Sequence changes in a nanobody against an archaeal PadR-family protein

The target is an archaeal protein containing the N-terminal domain of a PadR transcription regulator, and the sequence shown may be only one domain of it. The site is mostly helical, with adjoining loops, and mixes hydrophobic and charged side chains.

Target sequence: MKRGRPVSSQIRQNIIEILYFLGKSYGYDIYKVYMAVFPKITMRSVYYQLRKGVELEELKVERVIKEKGNYSWGSEAEKIYYKLGANAKPSGDKRIREYLEKIGKHGKD

Starting binder, a 115-residue nanobody: EVQLVESGGGLVQTGDSLRLSCAASGSDFEIISSAWFRQAPGKQRELVARVFINGGTTYADFAKVRFTISRDTAKQTVYLQMSSLRPEDTAVYYCAVLIQLEFYWGQGTQVTVSS

Co-folded model of the target and the binder:
């Protein structure tokens, strides 16, 4: 008997589609595009699906960048950049394309 | 501070071809999309073609057959190959790029097609 499709697979597919248009990006930028295009989710959901996507080889860690900061627990934080992995199956979601096309400013005079 | 330099415009005759180039500099970040727009006298600026980093393209109806957009990612340069030019293609052609979800414009290059 097949089980019902997990809700989280749609969120991860949406993230795959975002990275297909952005190339490589980190969690917060992915989150901003997600919130502009799709039904609202939490930042925690984005990070969970990024980890799951790496586990499934749908995503790949491109680069880890250490940034200096004055945090109460340390002096550095890491920014993890992701790109599509070998198992990603993007379709070219038109909603993301249309959003990115709308960001451009119309003719100023 | 992103800078865009268009080139390749000029005066040509009906039926001629031109290749416009747009070189981007001054950014450490990837170009998400590159586009060409045009503005003819008395008209509003309109999209000609766009290409995304994933290779996807969008063409205006008037451009679908006669124009081709392409990229050289190593040189951060976008091209517009225009063929079978007509007097109605006369316009200032503008390059535009999307970087970090912000849109940047070049100064434009004039294309004039005589009958």
């Amino acid at each position: 008997m097949k089980r019902g499709r997990p809700v989280s697979s749609q969120i991860r597919q949406n993230i795959i589609e975002i990275l297909y248009f952005l190339g490589k990006s980190y969690g917060y930028d992915i989150y901003k595009v997600y919130m502009a295009v799709f039904p609202k989710i939490t930042m925690r959901s984005v990070y969970y699906q990024l980890r799951k996507g790496v586990e499934l080889e749908e995503l790949k860690v491109e680069r880890v960048i250490k940034e200096k900061g004055n945090y109460s627990w340390g002096s550095e934080a890491e920014k993890i950049y992701y790109k599509l992995g070998a198992n990603a199956k993007p379709s070219g979601d038109k909603r993301i394309r249309e959003y990115l096309e709308k960001i451009g400013k119309h003719g100023k005079d | 501070e992103v800078q865009l330099v268009e080139s390749g415009g000029g005066l040509v005759q009906t039926g001629d071809s031109l290749r416009l180039s747009c070189a981007a500099s001054g950014s450490d970040f990837e170009i998400i999309s590159s586009a060409w727009f045009r503005q003819a006298p008395g008209k509003q600026r309109e999209l000609v073609a766009r290409v995304f980093i994933n290779g996807g393209t969008t063409y205006a109806d008037f451009a679908k057959v006669r124009f081709t957009i392409s990229r050289d990612t190593a040189k951060q340069t976008v091209y517009l190959q225009m063929s079978s030019l007509r007097p109605e293609d006369t316009a200032v052609y503008y390059c535009a790029v999307l970087i970090q979800l912000e849109f940047y414009w070049g100064q434009g290059t004039q294309v004039t097609v005589s009958s």

One side of the site includes target Tyr20 to Lys24, with Val33 nearby, and the other is a helix running from Arg97 to Lys105. Both chains are numbered sequentially, with no antibody scheme. All structures and outcomes are computed, with each effect reflecting how a model rates the predicted interface, and nothing is measured. Each mutant is compared with the parent sequence, meaning the best design so far.

Mutant 1. Binder Leu101, in CDR3, lies against target Val33 and Ile103 and changes to Tyr. The mutant comes out far behind in the prediction, with no reliable placement on the target. A long, polar-tipped ring probably fits this hydrophobic spot less well than leucine.

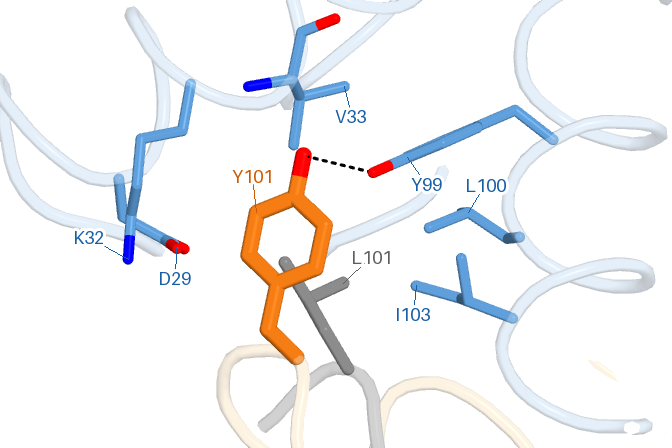
Leu101 to Tyr near target Val33, Leu100 and Ile103, with the old side chain gray, the new one orange and target residues blue. Here and below, any dashes link polar atoms that lie close in one sampled model; only those that persist from model to model count as bonds in the text.

Mutant 2. Binder Phe52 changes to Val and Leu101 to Ile. Phe52, in CDR2, spans target Phe21, Arg97, Leu100 and Glu101, while Leu101 touches Val33 and Ile103. The prediction puts the pair far behind and finds no dependable complex. Valine may be too short to replace the ring, and isoleucine branches earlier than leucine, so either could be responsible.

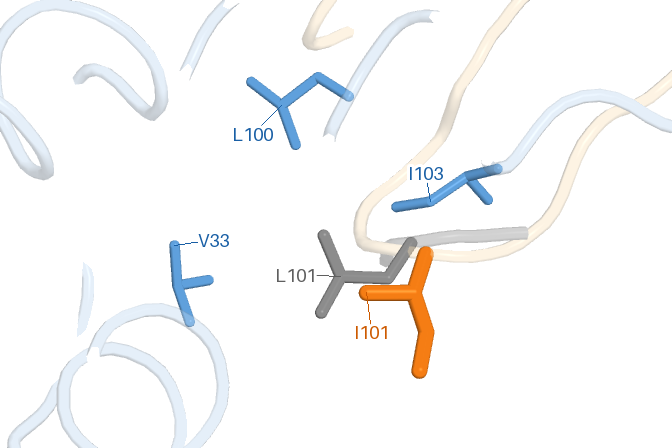
Leu101 to Ile, overlaid on the parent's pose, near target Val33, Leu100 and Ile103.

Mutant 3. Binder Asn54 changes to Arg and Leu98 to Phe. Asn54 touches target Tyr20 and Phe21 and hydrogen-bonds to the Tyr20 backbone, while Leu98 meets target Leu100. This mutant falls far behind, and its docking is uncertain. Both replacements are larger, so crowding is plausible at either position.

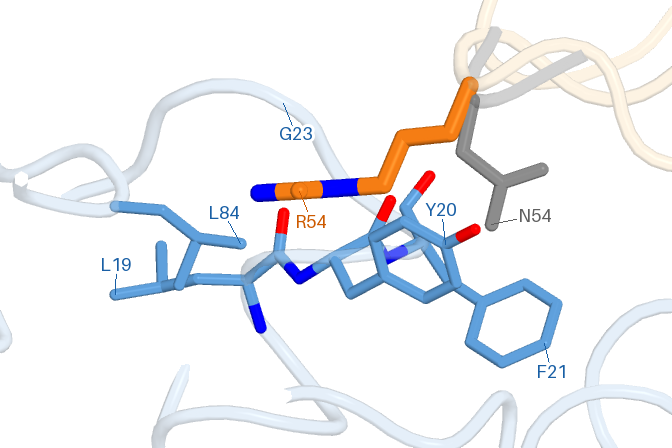
Asn54 to Arg, overlaid on the parent's pose, beside target Tyr20, Phe21 and Gly23.

Mutant 4. Binder Phe29, in CDR1, has no consistent target contact and changes to Ser. It comes out ahead in the prediction and joins the parent sequence. Ser29 also stays clear of the target, while binder Phe103 gains contact with target Gly107. The benefit may come indirectly through loop shape, but the contacts do not establish a cause.

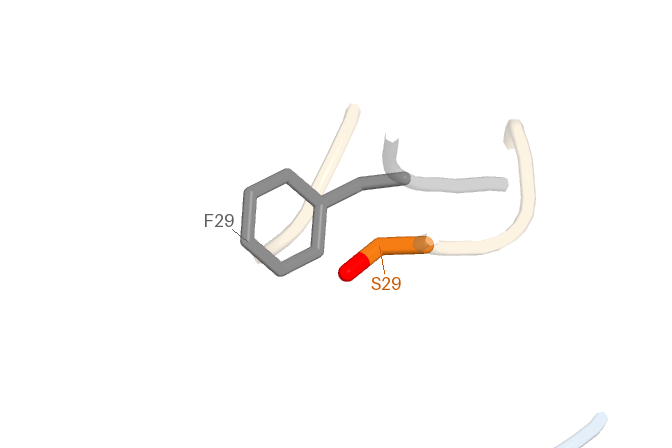
Phe29 to Ser, with no target residue close enough to draw.

Mutant 5. Binder Glu30, salt-bridged to target Lys24, changes to Thr, and Phe103, against target Gly104 and Gly107, changes to Val. The pair comes out ahead, and both are carried forward. Thr30 still touches Lys24 without the bridge, and Val103 keeps only Gly104. Binder Leu98 now reaches target Ile103, and binder Glu102 forms a salt bridge with Lys108. The smaller valine may let CDR3 settle closer, though neither change is tested alone.

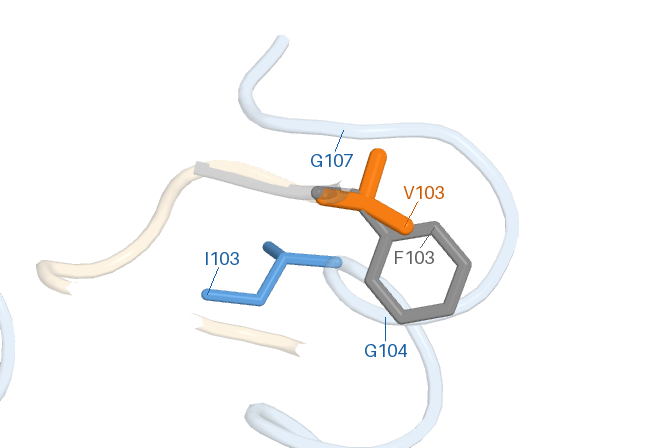
Phe103 to Val beside target Ile103, Gly104 and Gly107.

Mutant 6. Binder Thr58, which hydrogen-bonds to target Glu101, changes to Arg. The prediction is about level, so Thr58 stays. Arg58 forms a salt bridge with Glu101 but also approaches the positive Arg97 of the target. The attraction and repulsion may roughly cancel.

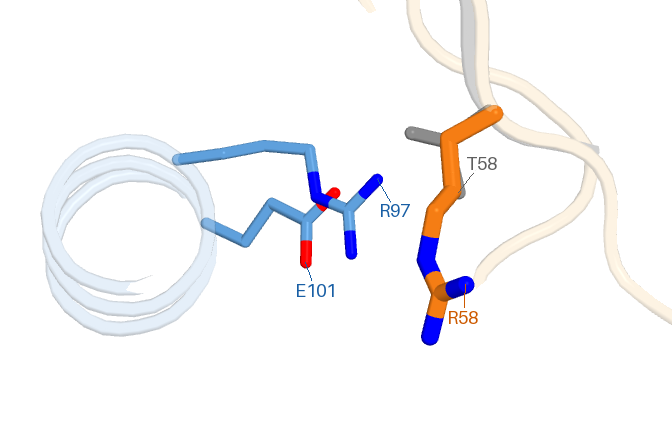
Thr58 to Arg near target Arg97 and Glu101.

Mutant 7. Binder Ile32, against target Leu22, changes to Phe, and Val103, against target Gly104, changes to Tyr. The result is far behind the parent sequence, with no trustworthy binding mode. Both changes put rings where compact side chains sit, and either may hold the surfaces apart.

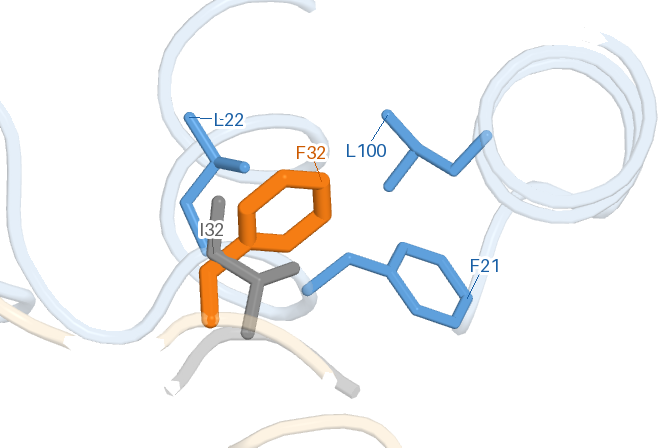
Ile32 to Phe near target Phe21, Leu22 and Leu100.

Mutant 8. Binder Arg50, which touches target Glu101, changes to Ser. Phe52, across target Phe21, Arg97, Leu100 and Glu101, changes to Leu. The mutant trails by a wide margin, and the model cannot place it with confidence. Shrinking both neighbors probably leaves the target helix poorly covered, and leucine lacks the flat face that phenylalanine offers.

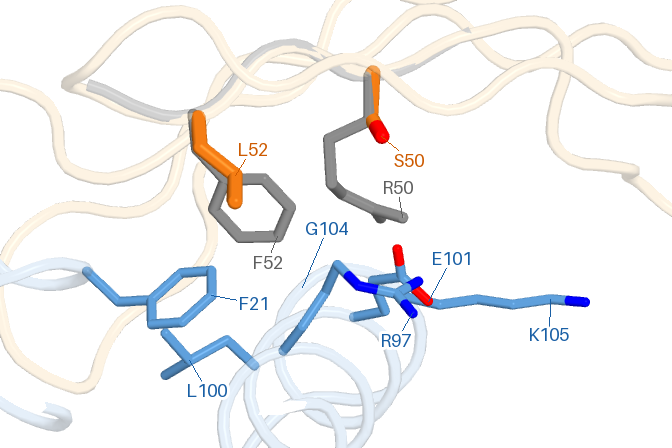
Arg50 to Ser and Phe52 to Leu, overlaid on the parent's pose, near target Phe21, Arg97, Leu100 and Glu101.

Mutant 9. Binder Ile32, touching target Leu22, changes to Leu, and Leu98, touching target Leu100 and Ile103, changes to Ile. These isomer swaps come out far behind in the prediction. Leu32 keeps Leu22, but Ile98 trades Leu100 for Gly104. Binder Ile53 gains target Phe21, while the Asn54 hydrogen bond and the Glu102 salt bridge disappear. Altered branching seems to shift the whole fit, although the two changes cannot be separated.

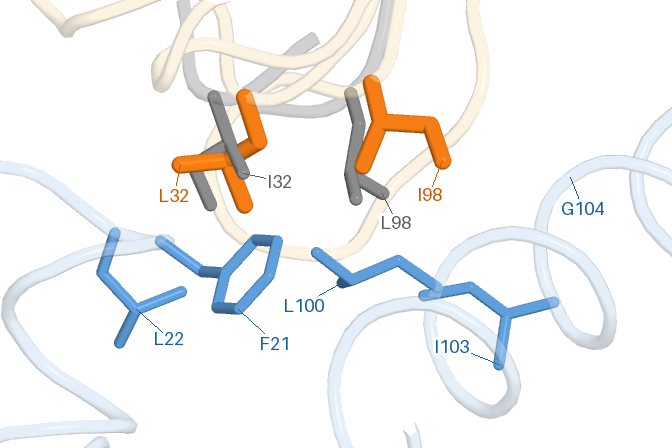
Ile32 to Leu and Leu98 to Ile among target Leu22, Leu100, Ile103 and Gly104.

Mutant 10. Binder Thr30, beside target Lys24, changes to Asp. Leu101, by now touching target Asp29, Lys32, Val33 and Ile103, changes to Glu. The prediction places this mutant far behind and leaves its position unresolved. Glu101 in the binder is the likelier cause, since it would put a charge against hydrophobic side chains and near Asp29, but Asp30 may contribute.

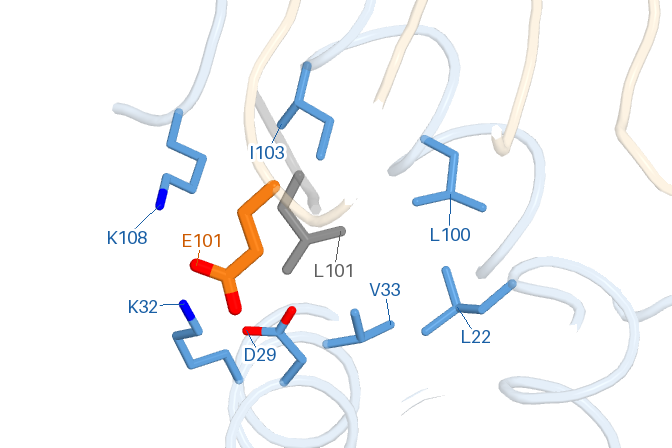
Leu101 to Glu, overlaid on the parent's pose, among target Asp29, Lys32, Val33 and Ile103.

Mutant 11. Binder Phe52, covering target Phe21, Arg97, Leu100 and Glu101, changes to Met, and Thr58, hydrogen-bonded to Glu101, changes to Phe. The pair lands far behind, without a credible docked arrangement. Flexible methionine may be a poor substitute for the ring, and Phe58 cannot supply threonine's hydrogen bond.

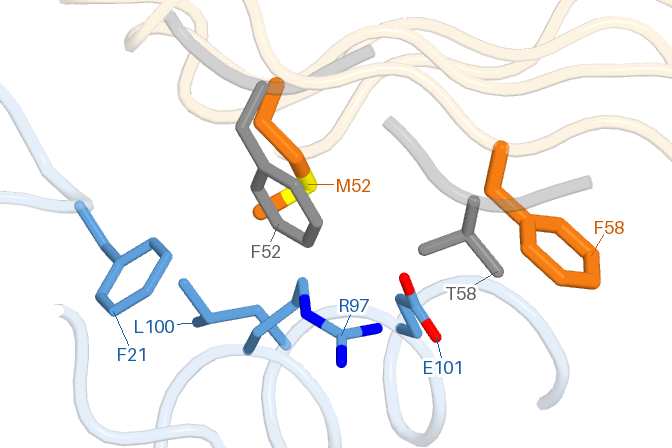
Phe52 to Met and Thr58 to Phe near target Phe21, Arg97, Leu100 and Glu101.

Mutant 12. Binder Glu102, salt-bridged to target Lys108, changes to Gly, and Val103, against target Gly104, changes to Ile. This one comes out far behind, and no reliable complex emerges. Glycine removes the charge and may loosen CDR3, while isoleucine adds bulk against the target backbone. Either could matter.

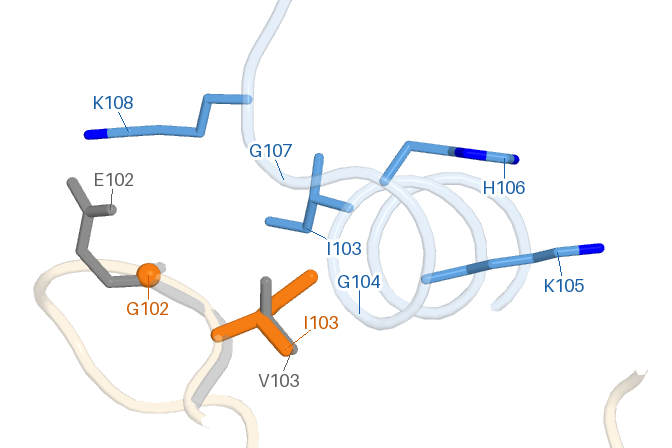
Glu102 to Gly and Val103 to Ile, overlaid on the parent's pose, along target Ile103 to Lys108.

Mutant 13. Binder Asn54, touching target Tyr20 and Phe21 and bonded to the Tyr20 backbone, changes to Arg, this time alone. It comes out behind in the prediction. Arg54 keeps the hydrogen bond but loses Phe21. Binder Phe52 also loses Phe21 and Ile53 loses Gly23, although Val103 gains Gly107. The long side chain appears to ease CDR2 away from the target. The larger loss in mutant 3 suggests that Phe98 adds a cost, though the parent sequences differ.

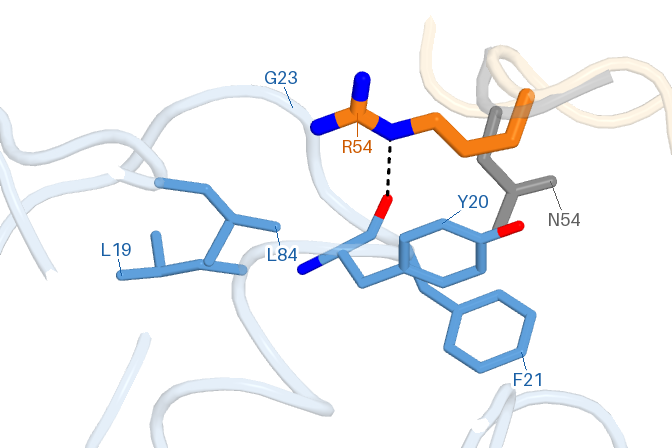
Asn54 to Arg beside target Tyr20, Phe21 and Gly23.

Mutant 14. Binder Ile53, against target Gly23, changes to Ala, and Asn54, the partner of target Tyr20 and Phe21, changes to Leu. The mutant drops far behind, with its placement in doubt. Leucine has no side-chain group to bond with the Tyr20 backbone, and alanine offers little surface, so both may undermine the CDR2 tip.

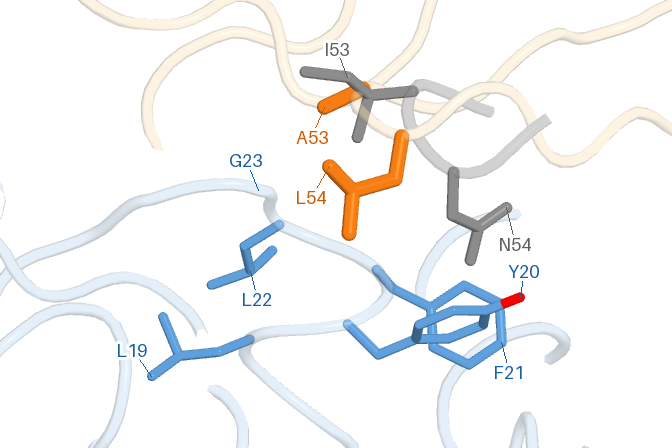
Ile53 to Ala and Asn54 to Leu along target Tyr20 to Gly23.

Mutant 15. Binder Arg50, touching target Glu101, changes to Leu, and Asn54, at target Tyr20 and Phe21, changes to Asp. The two come out about even with the parent sequence and are not kept. Leu50 meets target Gly104 and Lys105, and Asp54 instead forms a salt bridge with Arg97. Binder Asp28 bridges to target Lys24, Ile32 reaches Leu100, and Leu47 reaches Lys105. Meanwhile binder Ile53, Leu101 and Val103 lose Gly23, Ile103 and Gly104 respectively. The binder seems to shift into an alternative fit where gains offset losses.

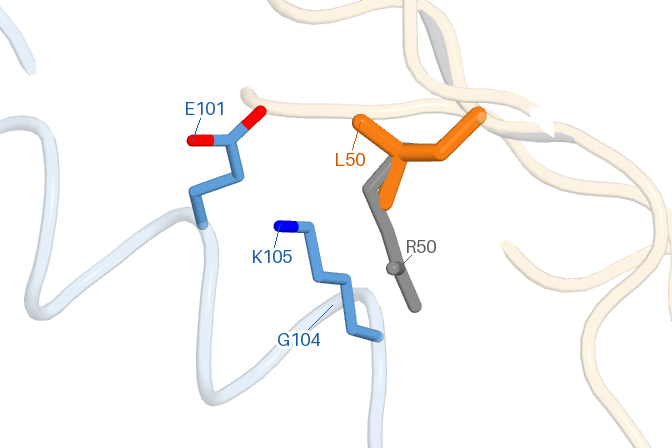
Arg50 to Leu, with the old binder overlaid on the new pose, near target Glu101, Gly104 and Lys105.

Mutant 16. Binder Ile53, against target Gly23, changes to Val, and Gly56, with no regular target contact, changes to Val. The prediction puts the pair ahead, and both enter the parent sequence. Val53 only grazes target Phe21, Leu22 and Gly23, while Val56 rests against Phe21. Extra hydrophobic cover for that ring is a plausible explanation, though the change at 53 may share the credit.

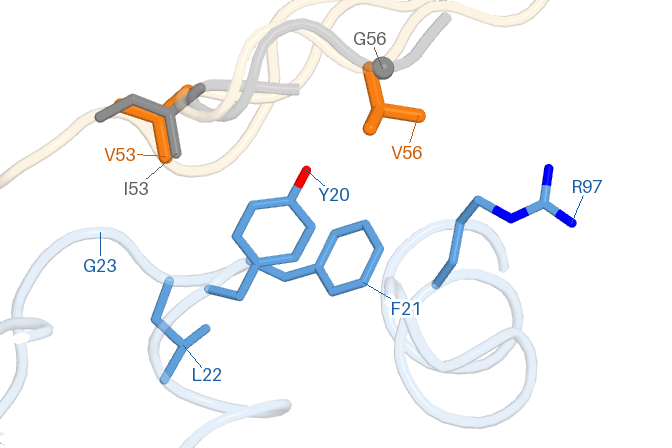
Ile53 to Val and Gly56 to Val near target Phe21, Leu22, Gly23 and Arg97.

Mutant 17. Binder Thr58, hydrogen-bonded to target Glu101, changes to Ile. It comes out neither ahead nor behind, and threonine remains. Ile58 lies against target Arg97 and Glu101, while binder Phe52 loses Glu101. Nonpolar contact apparently makes up for the missing hydrogen bond.

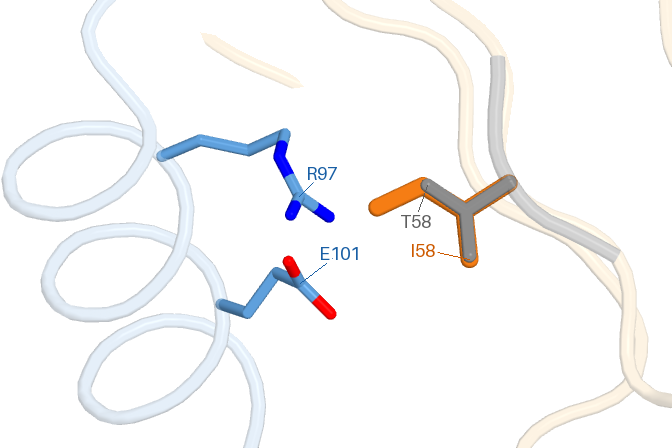
Thr58 to Ile beside target Arg97 and Glu101.

The best design is mutant 16, which carries Phe29 to Ser, Glu30 to Thr, Ile53 to Val, Gly56 to Val and Phe103 to Val. It comes out far ahead of the starting binder in the prediction, and its interface is modelled with confidence. Binder framework residues Phe37 and Trp105 also touch target Lys105, while the Glu102 salt bridge is no longer among the contacts.

Final sequence: EVQLVESGGGLVQTGDSLRLSCAASGSDSTIISSAWFRQAPGKQRELVARVFVNGVTTYADFAKVRFTISRDTAKQTVYLQMSSLRPEDTAVYYCAVLIQLEVYWGQGTQVTVSS

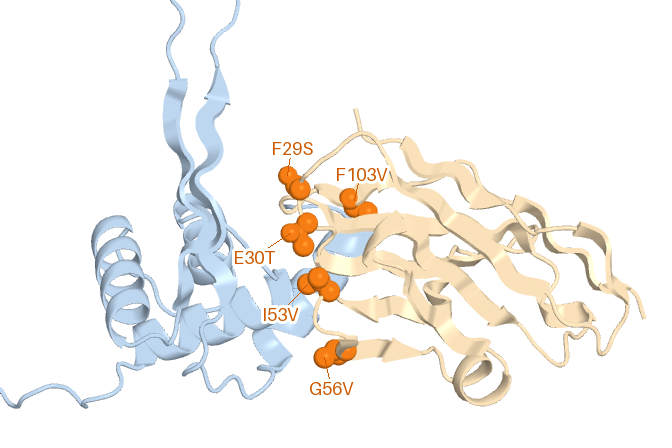
The final complex, with the target pale blue, the binder pale orange and side chains that differ from the start as orange spheres.

Against this target, the predictions favor a closely fitted hydrophobic center. Binder Phe52 supplies a ring across target Phe21 and Leu100, with Val56 adding cover for Phe21. Ile32 meets target Leu22, Leu98 meets Leu100 and Ile103, and Leu101 meets Val33 and Ile103. Every mutant replacing residue 32, 52, 98 or 101 falls far behind, even with isomers, although only Leu101 to Tyr is tested alone.

Around that center, the predictions favor compact side chains: Ser29, Thr30 beside target Lys24, Val53, Val103 against target Gly104, and Asn54 bonded to the Tyr20 backbone. Position 58 tolerates Thr, Arg or Ile, and Leu50 with Asp54 offers a comparable alternative fit. The changes to avoid are loss of the ring at 52, added bulk or altered branching in the center, a ring or charge at 101, and Arg at 54. Salt bridges alone are a poor guide here, since one is lost in a mutant that advances and others appear with no predicted gain.